Residue replacements in a minibinder against S-adenosylmethionine decarboxylase

Target, a bacterial S-adenosylmethionine decarboxylase proenzyme: MQSLGRHVLAEIYGCRFEVLNDVKKVEDIMVNAALEAGAEIREFVFHKFSPQGVSGVVVISESHLAIHTWPELGYAALDVFTCGDRVNPWDACNYVAEMFSAGDMKASEVKRGLMEQPEERLVANM

Starting binder, 75 residues: RNRIYIDYEDLSIDEQIEIYKELKEEYEEMAAQLEKLIEKAKSPEEREPNERLRRFFENFAADAQEIIEALEAAQ

The two are predicted to dock like this:
Amino acid sequence: MQSLGRHVLAEIYGCRFEVLNDVKKVEDIMVNAALEAGAEIREFVFHKFSPQGVSGVVVISESHLAIHTWPELGYAALDVFTCGDRVNPWDACNYVAEMFSAGDMKASEVKRGLMEQPEERLVANM
Amino acid sequence: RNRIYIDYEDLSIDEQIEIYKELKEEYEEMAAQLEKLIEKAKSPEEREPNERLRRFFENFAADAQEIIEALEAAQ
């Protein structure tokens, strides 16, 4: 089944508190993740919560990256939605996990706008 | 340190519904937290970014609900 969009939902563990709690660092990492994946950025907005935690969105052409962090847990929830087949959402997720110095990441992909297609092989991304 | 990523897997319709229900709830919680900050904002410069972020999360929650409904109808 060939999809029109890919939606990766990732839980990222073992991240550094000081990175997850720094709104400028989270913003820079998320913006660069989108650029590394080859996306065209439309806009982005990020917010620092008190006493800790960051939420934000990077809007790309007809899709997005969104994140919320729990620095006290070393944990971030990330979702990356991309349209078309040019931008690989896993590249963005892996970039974010690396820049957060994550210990583990659990992620799943949901394909949207599915059409009948040849059988696909899933690829592990490390 | 090992990184675990999950290959593309054929998620059942029920599993997809559960994932989107959880995601919708996360978006709604984020929007609710931002709404409180918007009500307390003391200037347009403080309020406007939070209003934009709240609207994104509200829209994402609505999108997730539409996906949930489509998946339920496919059952």
């Amino acid at each position: 089944m060939q999809s029109l969009g890919r939606h990766v939902l990732a839980e990222i563990y073992g991240c550094r508190f000081e990175v997850l709690n720094d709104v400028k660092k989270v913003e820079d990492i998320m913006v660069n993740a989108a650029l590394e994946a080859g996306a065209e950025i439309r806009e982005f907005v990020f917010h620092k919560f008190s006493p800790q935690g960051v939420s934000g969105v990077v809007v790309i052409s007809e899709s997005h990256l969104a994140i919320h962090t729990w620095p006290e847990l070393g944990y971030a929830a990330l979702d990356v939605f991309t349209c078309g087949d040019r931008v690989n959402p896993w590249d963005a997720c892996n970039y974010v996990a690396e820049m957060f110095s994550a210990g583990d990441m659990k992620a799943s992909e949901v394909k949207r706008g599915l059409m009948e297609q040849p059988e696909e092989r899933l690829v592990a991304n490390m | 340190r090992n990184r675990i990523y999950i290959d593309y897997e054929d998620l059942s319709i029920d599993e997809q519904i559960e994932i989107y229900k959880e995601l919708k709830e996360e978006y709604e919680e984020m929007a609710a937290q931002l709404e409180k900050l918007i009500e307390k904002a003391k200037s347009p410069e403080e309020r406007e970014p939070n209003e934009r972020l709240r609207r994104f999360f509200e829209n994402f929650a609505a999108d997730a609900q539409e996906i949930i409904e489509a998946l339920e109808a496919a059952q």

The site was mainly a β-sheet face of the target, with hydrophobic residues (Leu9, Val45, Val57, Val59, Val110) among polar ones (His7, Glu43, His47, His64, Asp79). The binder's first helix ran from target Val110 to Phe49, its second helix covered the valines around target Val57, and its short N-terminal strand lay beside target Met105.

All structures and outcomes here were computer predictions of binding, and none was measured. Each trial altered the best design so far, called the parent, and its replacements were carried forward only if it scored above that parent.

Trial 1 changed Arg3 to Met and Phe56 to Pro, and scored below the parent. Binder Phe56 had covered target Glu43, Val45, Val57 and Val59, whereas proline reached only Val57. Met3 settled against target Met105, but the binder shifted and its Phe57 left target Ser55 and Val57. Proline lacks a backbone amide hydrogen and may have distorted the second helix, although it was not tested alone.

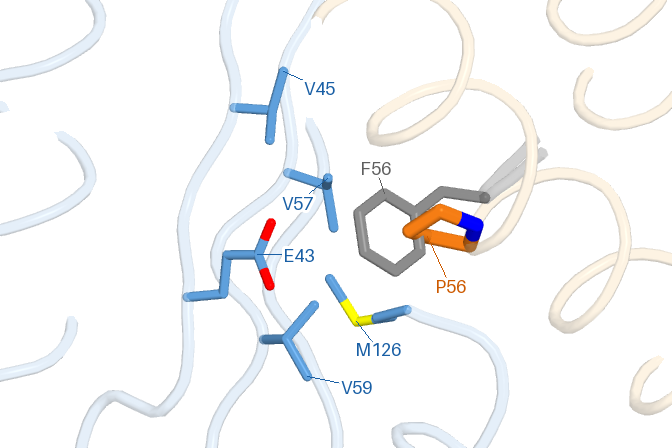
Phe56 to Pro near target Glu43, Val45, Val57 and Val59, with the old side chain gray, the new one orange and target residues blue. Dashes in these pictures mark polar contacts in a single prediction; the text goes by what most predictions agree on, which may be fewer bonds.

Trial 2 combined Gln16 to Trp, Tyr20 to Phe and Phe56 to Tyr, and scored far below the parent. The variant could not be placed reliably, so its contacts were unknown. In the parent, Gln16 and Tyr20 rested on target Val110, and Tyr20 hydrogen-bonded to target His7. Added bulk at position 16, the missing hydroxyl at 20 or a new hydroxyl among the target's valines could each have contributed.

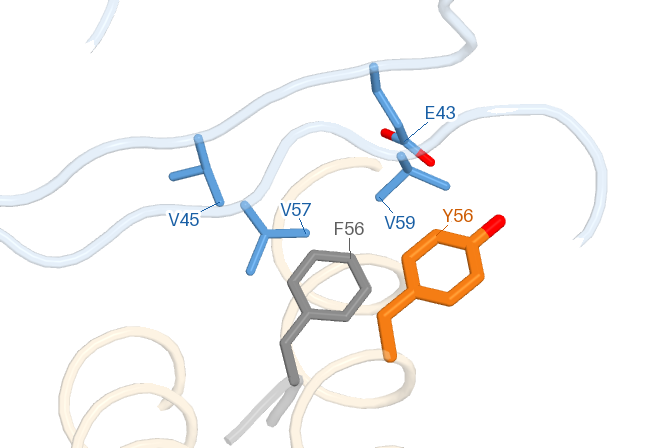
Phe56 to Tyr, with target Glu43, Val45, Val57 and Val59.

In trial 3, Tyr5 to His and Tyr8 to Glu left the design about level with the parent. Binder His5 and Asp7 gained backbone hydrogen bonds to target Met105. Glu8 met target Trp90 but also brought a negative charge near target Glu109, where the tyrosine had rested. Repulsion may have offset the added bonds.

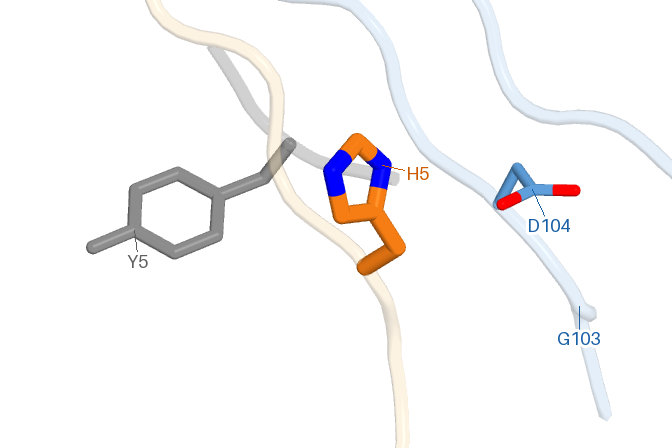
Tyr5 to His beside target Gly103 and Asp104, with the old binder laid onto the new pose.

Trial 4, Ile6 to Leu with Ile67 to Val, scored below the parent. Binder Leu6 lay against target Trp90, which isoleucine had only grazed, and Val67 kept the contact with target Arg112. The binder moved, but these contacts did not explain the decline.

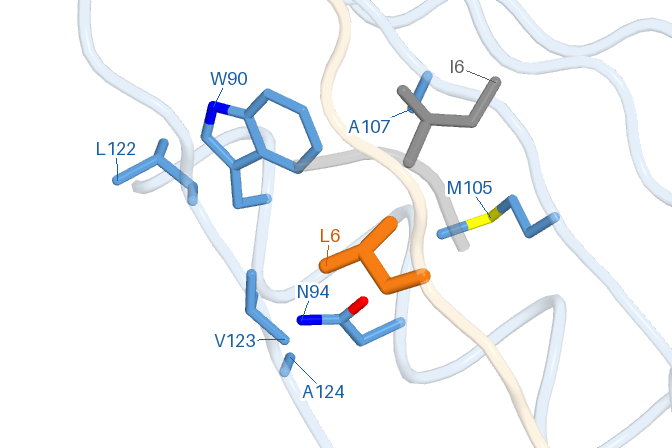
Ile6 to Leu near target Trp90, Asn94, Met105 and Ala107, with the old binder laid onto the new pose.

Trial 5 changed Tyr8 to His and Phe56 to Leu, and scored above the parent. Binder residue 8 moved from target Glu109 to Trp90. Leu56 kept target Val57 and Val59 while giving up Glu43 and Val45. A smaller aliphatic side chain may have suited the valines, but the gain could not be assigned to either replacement. Both were carried forward.

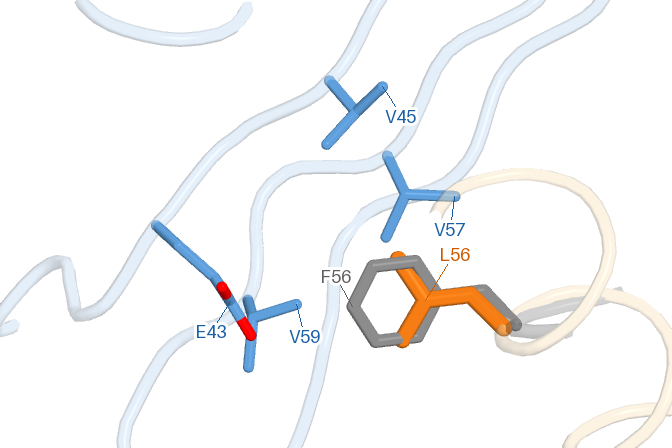
Phe56 to Leu, with target Glu43, Val45, Val57 and Val59.

Trial 6 made one replacement, Leu11 to His, which scored below the parent. This binder loop residue exchanged packing against target Ser108 for a hydrogen bond to it. Elsewhere, binder Leu23 lost target Leu9 and binder Leu53 lost target Gly56. The new bond apparently did not make up for the altered packing.

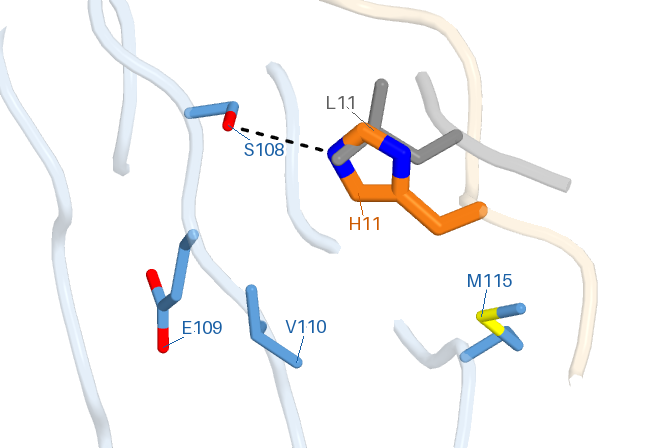
Leu11 to His, with target Ser108, Glu109 and Val110.

With Ile4 to Asp, Leu53 to Tyr and Glu66 to Lys, trial 7 scored far below the parent. No dependable placement emerged. Binder Ile4 had sat against target Ala97, Glu98, Asp104 and Met105, and Leu53 against target Val45, Gly56 and Val57, while Glu66 had no lasting contact. Plausible causes were an acid placed among acids and a ring too large for the space over the target's glycine.

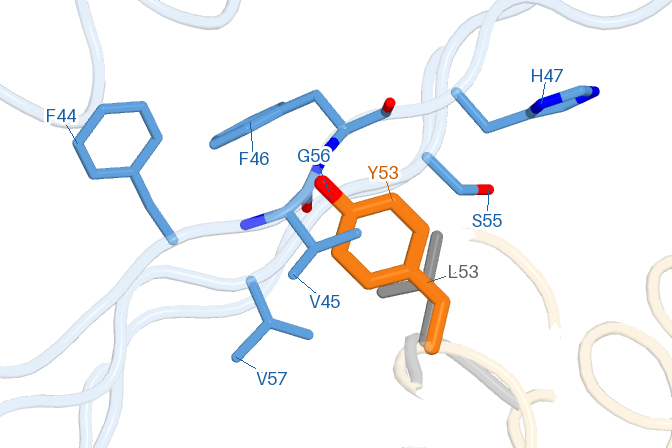
Leu53 to Tyr near target Val45, His47, Gly56 and Val57, with the variant laid onto the earlier design's pose.

Trial 8 changed only Leu37 to Glu and scored above the parent. Like the leucine, this first-helix glutamate lay against target His47 and Phe49, but it added a hydrogen bond to His47 as the binder shifted. Its methylene groups probably preserved the packing while its carboxylate gave the histidine a polar partner. Glu37 was retained.

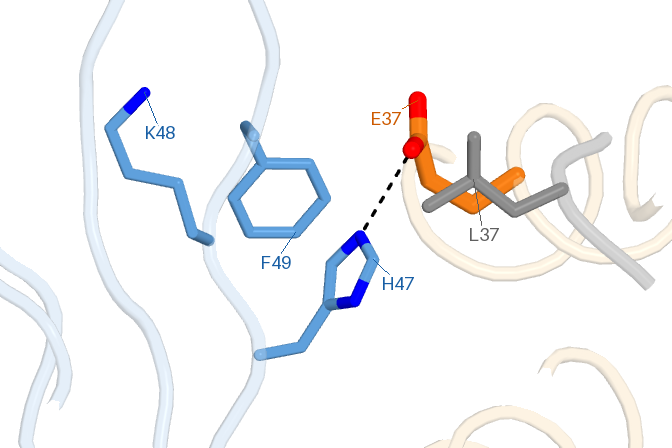
Leu37 to Glu, with target His47, Lys48 and Phe49.

Trial 9 introduced Ile6 to Gln, Leu56 to Phe and Ile67 to Ala, and scored about the same as the parent. Binder Phe56 regained target Glu43 and Val45, while Ala67 scarcely reached target Arg112. Residue 6 moved from target Lys106 to Trp90, and binder Tyr5 gained hydrogen bonds to target Asp104 and Met105. Gains and losses may have balanced, leaving any advantage of leucine at 56 uncertain.

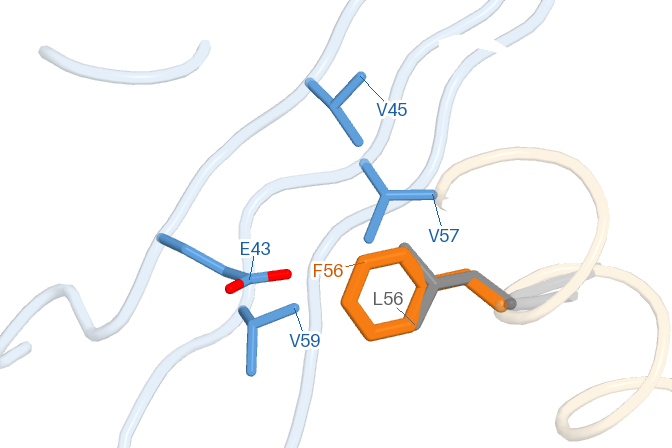
Leu56 to Phe, with target Glu43, Val45, Val57 and Val59.

Tyr20 to Phe, Leu23 to Met and Glu37 to Asp together put trial 10 below the parent. Binder Phe20 stayed on target Val110 but lost both the hydrogen bond and the packing with target His7, which Met23 now touched. The shorter Asp37 still bonded to target His47 but no longer reached Phe49. Either loss could have mattered, as could the methionine, and new packing by binder Tyr27 and Met30 evidently did not compensate.

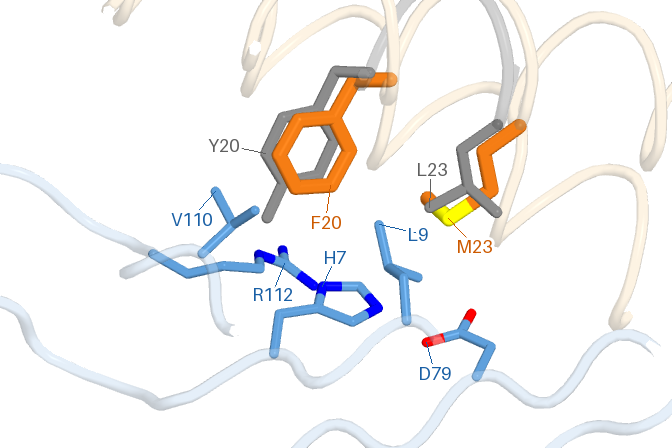
Tyr20 to Phe and Leu23 to Met, with target His7, Leu9, Asp79 and Val110.

Trial 11 changed Ile6 to Leu, His8 to Tyr and Leu11 to Tyr, and roughly matched the parent. Binder Tyr11 hydrogen-bonded to target Ser108 and lay against it and Val110, while Tyr8 spanned target Trp90 and Glu109. However, residue 6 left target Lys106, and binder Ile19 and Leu23 left target Leu9. The loop seemed to gain contact at the first helix's expense.

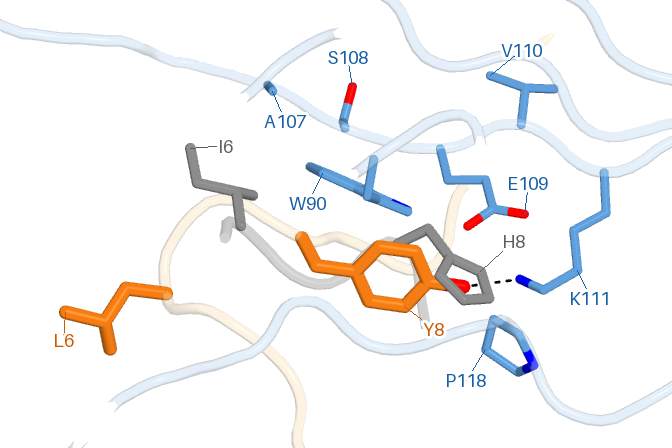
His8 to Tyr and Ile6 to Leu, with target Trp90, Ala107, Ser108 and Glu109.

Trial 12 carried Ile6 to Met, Lys40 to Tyr and Phe60 to Asn, and scored below the parent. Binder Phe60 had bridged target Val57 and His64, but asparagine kept only His64. Met6 traded target Lys106 for Trp90, and position 40 had no persistent contact before or after. Reduced hydrophobic cover of target Val57 was a likely cause, though it was not isolated.

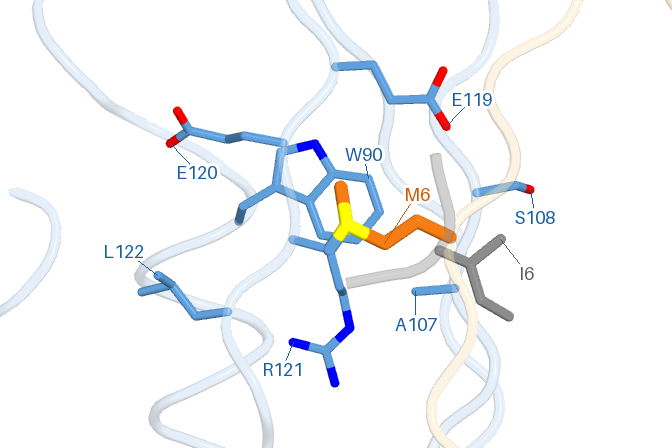
Ile6 to Met, with target Trp90, Ala107 and Ser108.

In trial 13, Leu23 to Met alone scored below the parent. The methionine kept target Leu9 and also reached target His7, while the binder shifted and its Ile6 met target Trp90. The extra contacts thus brought no benefit. Compact, branched leucine may have fitted here better than a longer, more flexible chain, which could also account for some of the decline in trial 10.

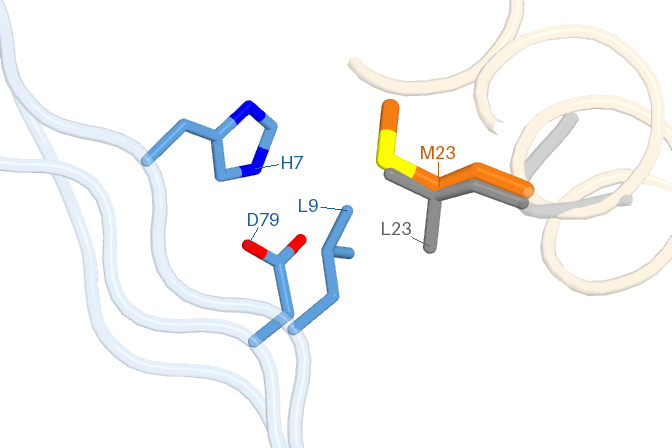
Leu23 to Met, with target His7, Leu9 and Asp79.

Trial 14 combined Glu26 to Trp, Tyr27 to Phe and Arg52 to Glu, and scored far below the parent. Binder Trp26 gained packing against target Ala66, Ile67 and His68, but Phe27 lacked the tyrosine's hydrogen bond to target Asp79, and binder Leu23 left target Leu9. At position 52, a salt bridge to target Glu43 became a close pair of negative charges. That reversal was chemically unfavorable, although its share of the loss was unknown.

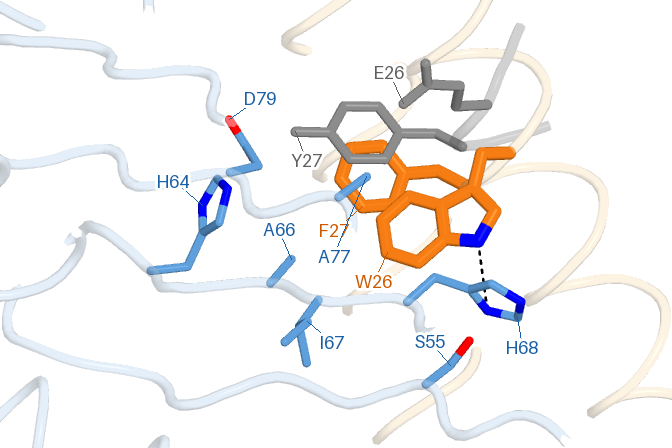
Glu26 to Trp and Tyr27 to Phe, with target Ala66, Ile67, His68 and Asp79.

Trial 15, Tyr27 to Asn with Lys40 to Gln, scored about level with the parent. Binder Asn27 hydrogen-bonded to target His68 in place of Asp79, and position 40 again found no steady partner. Binder Met30 gained target Phe49 and Trp70, while binder Glu22 approached the like-charged target Glu11. The bond to Asp79 therefore appeared replaceable, at least when other contacts formed.

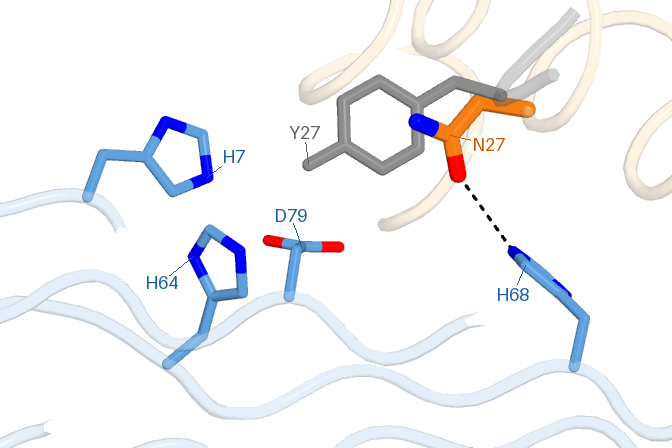
Tyr27 to Asn, with target His7, His64, His68 and Asp79.

Trial 16 changed Arg1 to Leu, Glu9 to Gly and Gln33 to Met, and scored above the parent. Where the arginine had made no stable contact, Leu1 lay against target Ala102 and Asp104, and binder Asn2 gained a backbone hydrogen bond to target Gly103. Met33 kept the glutamine's contact with target Phe49, offering the ring a less polar partner, while position 9 remained unengaged. Strand pairing, packing or loop flexibility might have helped, and all three replacements were kept.

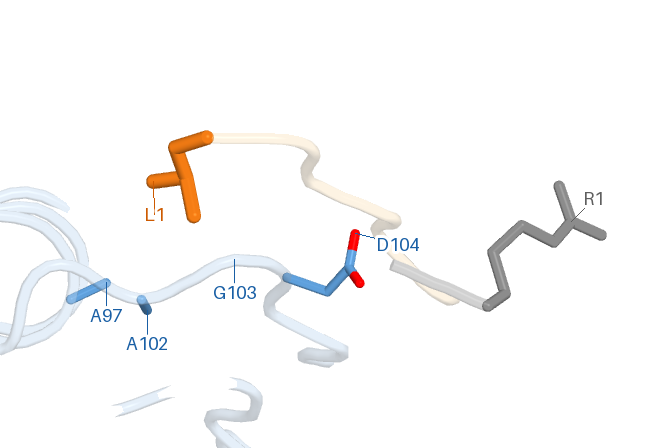
Arg1 to Leu near target Ala102, Gly103 and Asp104, with the old binder laid onto the new pose.

In trial 17, Leu1 to Gly and Glu26 to His scored much the same as the parent. Binder Gly1 only brushed target Gly103 and Asp104, and His26 made marginal contact with target His68, Trp70 and Ala77. Binder Tyr5 and His8 gained packing, while Ile19 lost target Leu9. This suggested that the Leu1 side chain was not essential to the preceding gain.

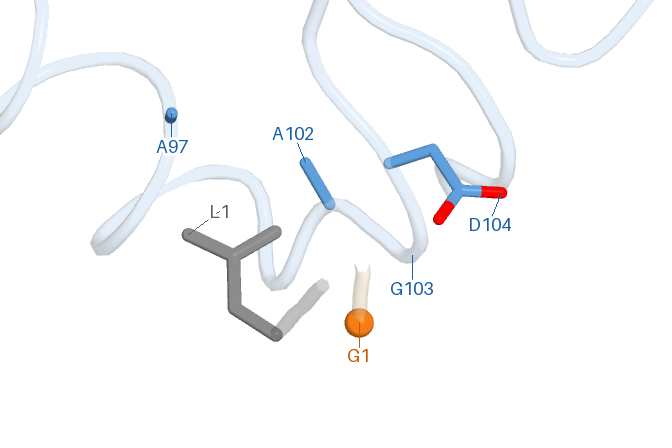
Leu1 to Gly, with target Ala102, Gly103 and Asp104.

The best design came from trial 16: LNRIYIDHGDLSIDEQIEIYKELKEEYEEMAAMLEKEIEKAKSPEEREPNERLRRLFENFAADAQEIIEALEAAQ

It carried Arg1 to Leu, Tyr8 to His, Glu9 to Gly, Gln33 to Met, Leu37 to Glu and Phe56 to Leu. It scored far above the starting design, and its interface was predicted with confidence.

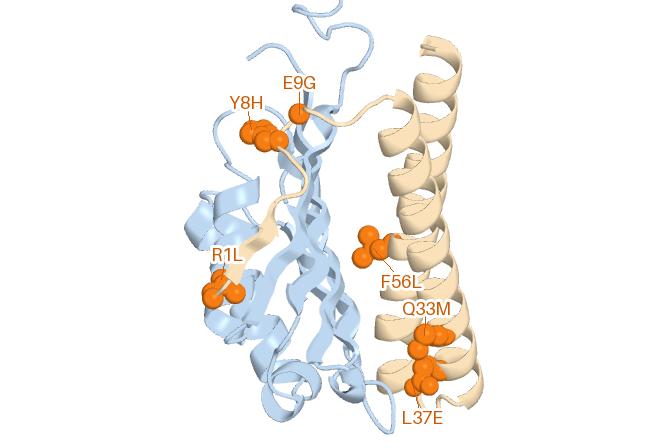
The whole final complex, with the target pale blue, the binder pale orange and side chains that differ from the start as orange spheres.

Overall, the predictions favored hydrophobic cover of the target's sheet, with polar partners for its histidines and acids. On the binder's second helix, this meant Leu53, Phe57, Phe60 and leucine or possibly phenylalanine at 56 around target Val57, flanked by Asn50 bonding to target His47 and a positive Arg52 pairing with target Glu43. On the first helix, it meant Tyr20 bonding to target His7, Leu23 against target Leu9, a hydrogen-bonding side chain at 27, and Met33 and Leu34 against target Phe49. Glutamate at 37, able both to bond to target His47 and to reach Phe49, was the only gain traced to a single replacement. The binder's N-terminal segment paired through its backbone with target Gly103, Met105 and Ala107, and several side chains there appeared exchangeable.

The predictions disfavored histidine at binder position 11 and methionine at 23, each tested alone. Combined replacements argued less directly against proline in the second helix, tyrosine or asparagine over the target's valine patch, loss of the Tyr20 hydroxyl, and acids at binder positions 4 and 52, where the target was already negatively charged. Added contacts did not by themselves ensure stronger predicted binding, and the clearest gain came from keeping existing packing while supplying a complementary polar group.